The target is a CopG-family transcriptional regulator from the TACK group of archaea, and the sequence shown may be one domain of it.

Target sequence: MARLTVSIDDDLAERLRRAAEALYGSRRRVSRVVEDALRSYLASLEIEENVRYLAVKGGETLAEAKTLSELAAKLRELGVDTRGVRIVRSGSPKSPARGGYRLKPAAE

Its binding site pairs an exposed strand, V85 to R89, with a helix carrying L68, L71, A72, L75 and R76. The loop from T82 to G84 lies at one end, and E48 and Y53 at the other.

The starting design is a 78-residue minibinder: QSLLFRELLEFLLRLERYNYWEFREGGKVLIVRREGDRAVISLRKDGGEPMEVRMPAKRQSYRELREYAEFVVYQWNQ

The binder lays its fourth strand along the target's, with backbone hydrogen bonds from E52 and R54, while Y68, F71 and Y74 on its second helix rest against the target's helix. All structures and binding effects described here come from computation, and none from experiment.

What happens when the starting design takes E52D and Y74N? Computed binding goes up, and this variant becomes the running best. The shorter D52 keeps the backbone hydrogen bonds to the target's V85 and I87. N74 only grazes the target's A72 and R76, where tyrosine had packed and hydrogen-bonded, and the binder's E49 and S61 also lose hydrogen bonds. These contacts do not explain the gain.

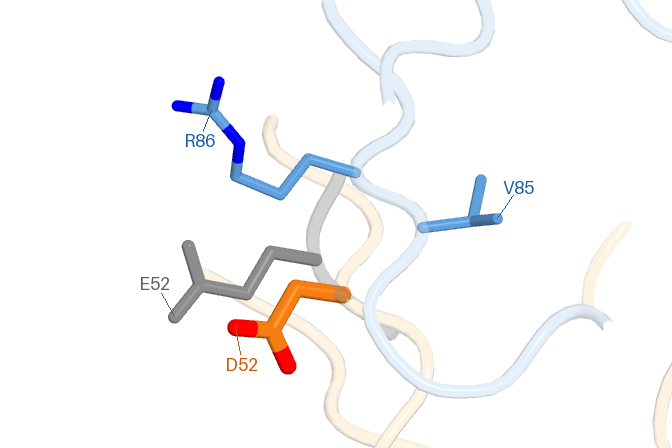
E52D beside the target's V85 and R86, with the old side chain gray, the new one orange and target residues blue. In every panel, a dashed line is a polar contact in that particular model; the text follows the consensus of the predictions, so the two can differ.

How does the running best fare with D46K and Q78N? It becomes a poorer predicted binder. The binder's loop residue D46 had a salt bridge with the target's R83, whereas K46 finds no steady partner, and N78 loses glutamine's faint touch on the target's R76. Replacing an attractive charge with a repulsive one is the likelier cause, though neither mutation is tried alone.

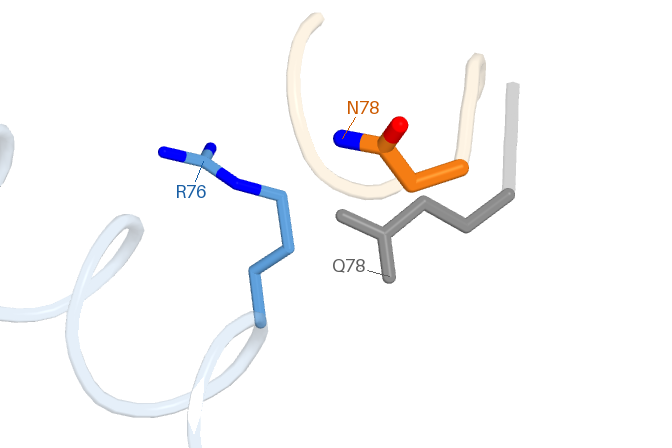
Q78N with the target's R76.

What about V53L on the binder's strand with Y68Q on its helix? Computed binding falls sharply, and the model cannot place the variant with confidence. Valine had packed against the target's I87, and tyrosine against the target's Y53 and L68. Leucine is bulkier and less suited to strands than valine, while glutamine offers no ring, so either could disturb the fit.

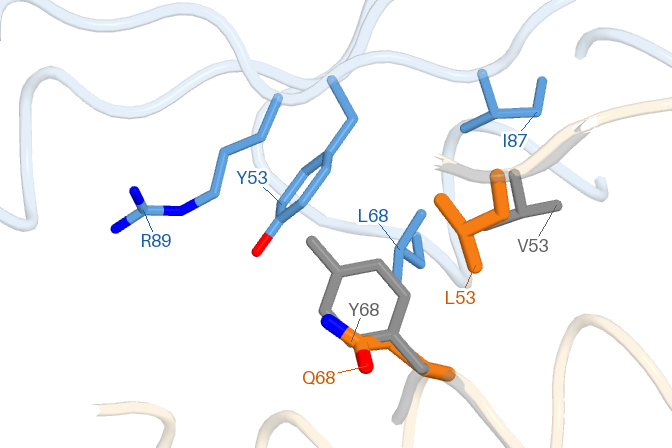
Y68Q and V53L laid onto the earlier design's pose, with the target's Y53, L68, I87 and R89.

Suppose the binder's helix takes R63I and F71Y instead? The pair is computed to be strongly unfavorable, leaving no reliable bound arrangement. Isoleucine cannot keep R63's salt bridge with the target's E48. F71 had nestled among the target's L68, A72, L75 and I87, and tyrosine's added hydroxyl may be hard to bury in such greasy surroundings.

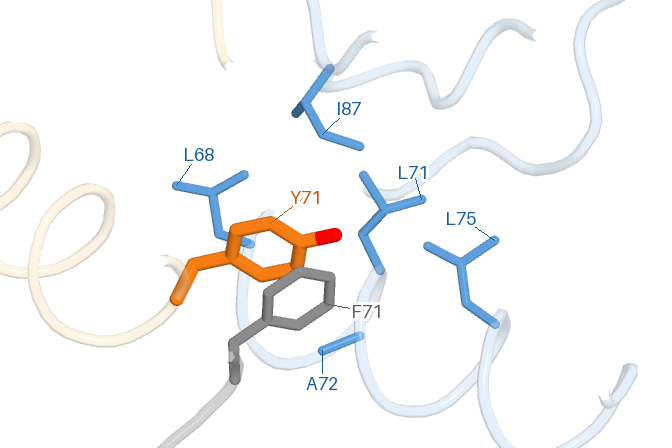
F71Y with the target's L68, L71, A72, L75 and I87.

Where do V53W and Y68M lead? They give a much poorer predicted binder, whose position on the target is uncertain. Tryptophan may be too large for the spot where valine meets the target's I87. Methionine is hydrophobic, but lacks the flat face that tyrosine presents to the target's Y53 and L68.

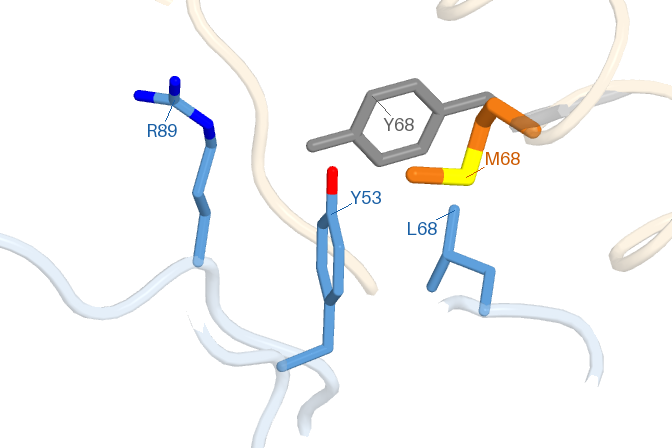
Y68M laid onto the earlier design's pose, with the target's Y53, L68 and R89.

What do N74Y and Q75F do near the end of the binder's helix? Computed binding goes up, and both carry forward into the running best. The restored Y74 packs against the target's A72, which asparagine only brushed. Q75 had made glancing contact with the target's A72 and T82, but F75 settles against both and reaches the target's L75. The rings plausibly cover more nonpolar surface than the amides did.

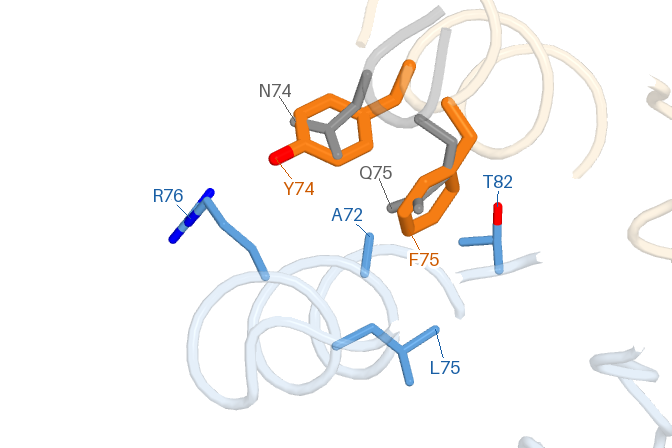
Q75F and N74Y with the target's A72, L75, R76 and T82.

How does this new running best respond to P50D and Y68R? It becomes a far poorer predicted binder, with no dependable placement. The binder's P50 had a backbone hydrogen bond to the target's G84, and aspartate would loosen that stretch of loop. Arginine puts a charge where Y68 had packed on the target's Y53 and L68, probably a poor match for that surface.

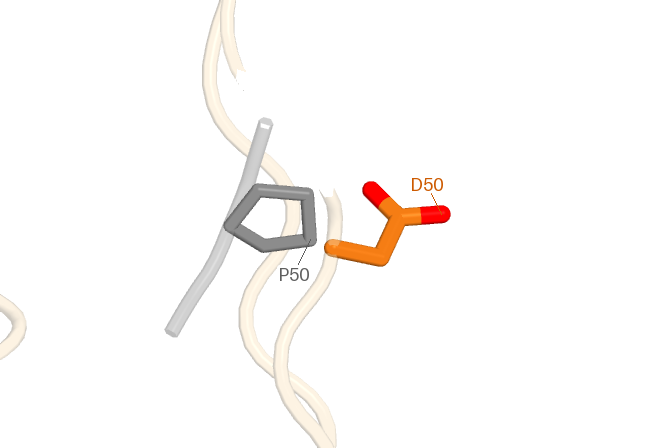
P50D, with no target residue near enough to be drawn.

And with D52N and Y68L? Computed binding goes down steeply. N52 keeps the backbone bonds to the target's V85 and I87, but drops a negative charge near the target's R86. The binder's L68 still meets the target's L68, yet no longer reaches its Y53. These modest contact changes do not clearly account for so large a fall.

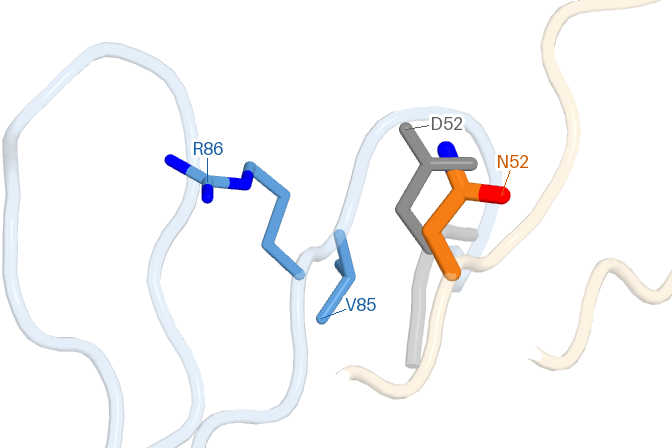
D52N with the target's V85 and R86.

What follows from F71W and Y74K? This variant is computed to be highly unfavorable, and no trustworthy complex emerges. Tryptophan may overfill the space that F71 occupies among the target's L68, L71, A72 and I87. Lysine replaces the ring lying on the target's A72 and brings a positive charge near its R76.

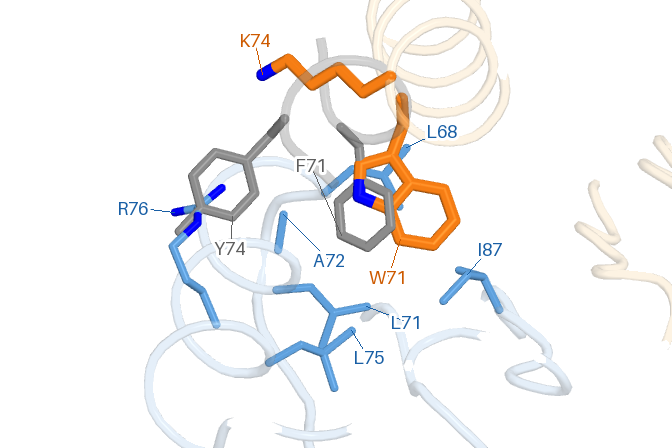
F71W and Y74K with the target's L68, L71, A72, L75, R76 and I87.

What is the effect of W21F and E64Q? Computed binding goes down. The binder's position 21, on its first strand, has no lasting target contact with either side chain. Its E64 sat near the like-charged E48 of the target but formed a salt bridge with the target's R89. Q64 hydrogen-bonds to E48 instead, and the binder shifts. The salt bridge may be worth more than relief from repulsion, though W21F could also affect the fold.

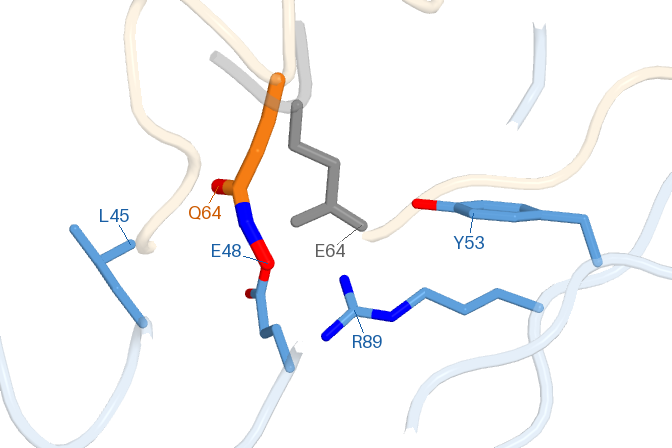
E64Q with the target's L45, E48, Y53 and R89.

How do M51F and F71D compare with the running best? The result is a much poorer predicted binder that the model cannot dock convincingly. The binder's flexible M51 had fitted against the target's T82, V85 and I87, where a rigid ring might not. Aspartate replaces F71 with a small charged group among hydrophobic target residues, and burying a charge is usually costly.

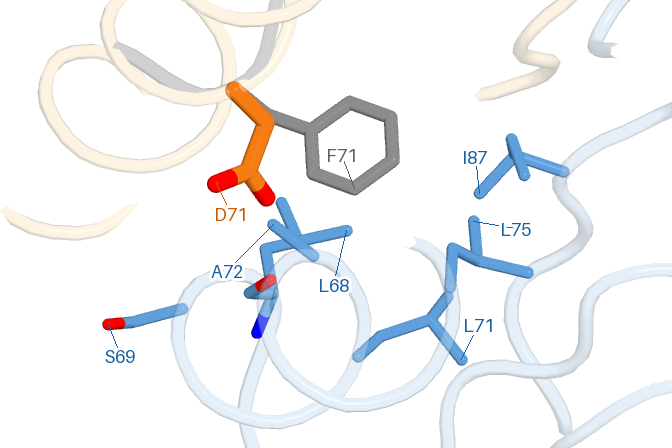
F71D laid onto the earlier design's pose, with the target's L68, S69, L71, A72, L75 and I87.

What if the mutations are P56L and F71L? Computed binding drops a long way. L56 packs on the target's R89, as proline did. The binder's L71 keeps the target's L68 and A72 but misses its L71 and I87. The binder also moves, gaining some contacts while its M51, Y68 and Y74 lose the target's I87, Y53 and A72, respectively. Hydrophobicity alone seems insufficient at position 71, where phenylalanine's shape may matter too.

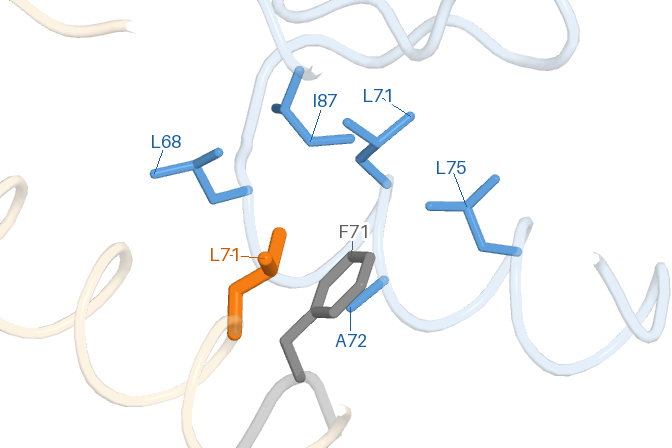
F71L with the target's L68, L71, A72, L75 and I87.

What comes of G48W and D52E? Together they are computed to be very unfavorable. The new contacts look attractive: W48 packs on the target's R83, which glycine hardly touched, and E52 adds a salt bridge to the target's R86 while keeping its backbone bonds. However, the binder shifts, its E49 leaving the target's R83 and its M51 leaving V85. Losing a flexible glycine may strain the loop.

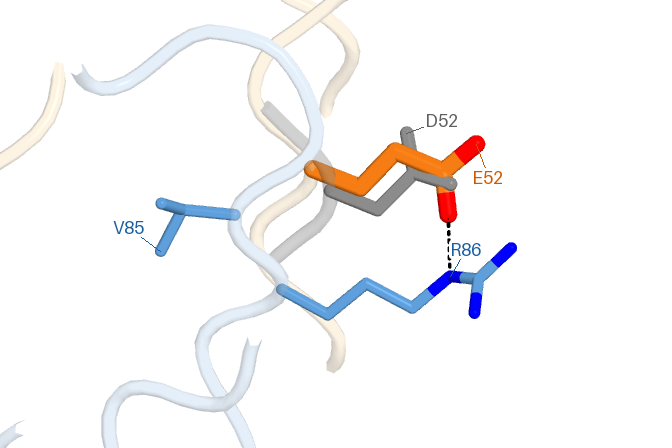
D52E with the target's V85 and R86.

How do R54I and R59G turn out? This variant is a better predicted binder and becomes the running best. The binder's R54 had held a positive charge close to the target's R86. I54 removes that repulsion, packs against the target's R86 and V88, and keeps the backbone bond to I87. Loop position 59 has no steady target contact before or after, so R54I is the likelier contributor, though it is not isolated. The gain comes despite the binder's Y68 losing touch with the target's Y53.

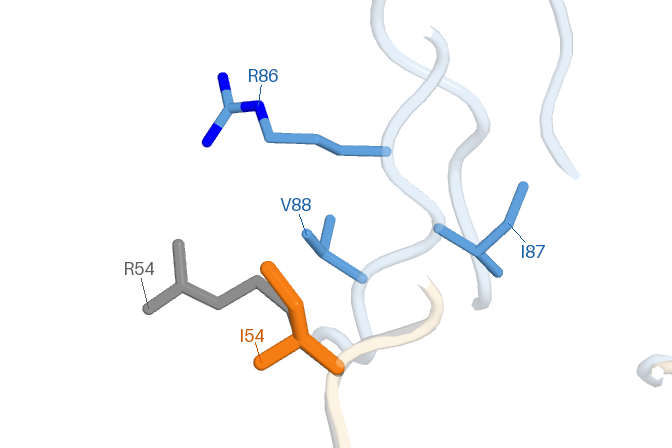
R54I with the target's R86, I87 and V88.

What do V53F and Y68L make of that design? Computed binding goes down. The binder's F53 still packs on the target's I87, and its L68 on the target's L68, but the binder repositions and its S61 gains a hydrogen bond to the target's E48. With the packing partners unchanged, altered side-chain shape is a possible explanation.

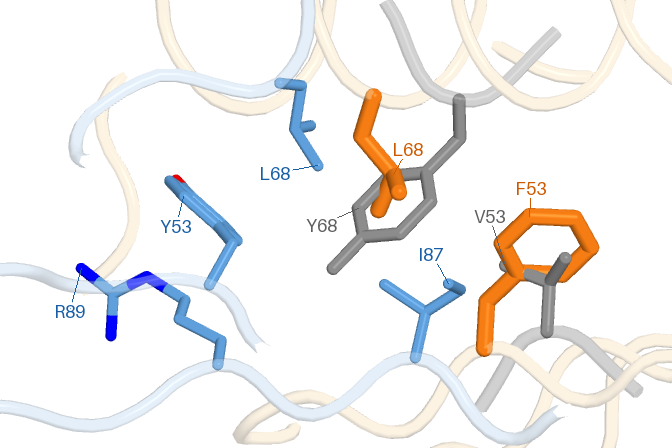
Y68L and V53F with the target's Y53, L68, I87 and R89.

What about E49K and P50V, in the loop before the binder's fourth strand? They make a poorer predicted binder. E49 had packed on the target's G84, while K49 only skims its positively charged R83. V50 keeps the backbone bond to G84, but the binder's M51 loses the target's V85. Charge reversal and the loss of proline's stiffness could each unsettle this end.

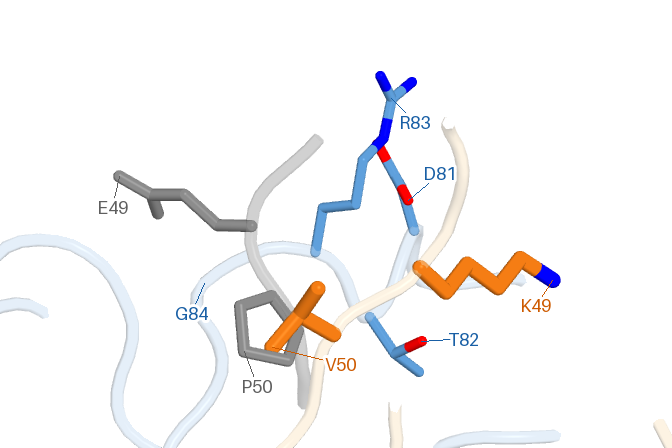
P50V and E49K with the target's D81, T82, R83 and G84.

The best design overall is the one reached with R54I and R59G. It also carries E52D and Q75F, with Y74 restored, and is a far better predicted binder than the start, with a confidently modelled interface.

Final sequence: QSLLFRELLEFLLRLERYNYWEFREGGKVLIVRREGDRAVISLRKDGGEPMDVIMPAKGQSYRELREYAEFVVYFWNQ

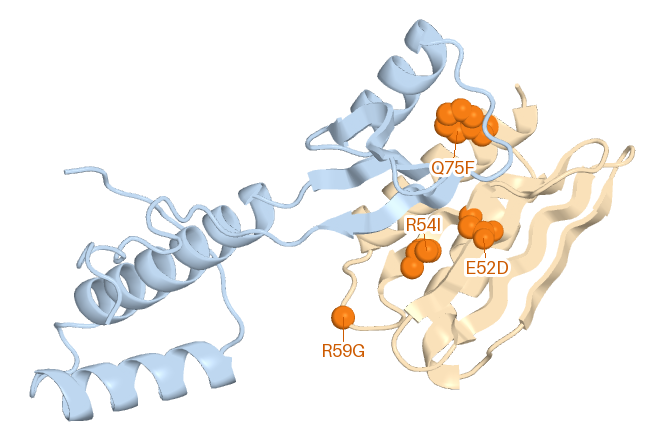
The whole final complex, with the target pale blue, the binder pale orange and side chains that differ from the start as orange spheres.

Bearing in mind that mutations always came in pairs, the predictions favor a binder strand that hydrogen-bonds along the target's G84, V85 and I87. On the binder, that stretch does best with P50, a flexible M51, a short acidic D52, a compact V53 and a hydrophobic I54 facing the target's R86 and V88.

On the binder's helix, they favor aromatic rings: Y68 against the target's L68, F71 among its L68, L71, A72 and I87, and F75 over its A72, L75 and T82. Every variant replacing the binder's Y68 or F71 has lower computed binding, whereas position 74 appears more tolerant.

Around the edges, the predictions favor keeping the binder's acidic D46, E49 and E64. They argue against positive charges near the target's R83 and R86, polar or charged groups in its hydrophobic patch, and extra bulk at binder positions 48, 51 and 53.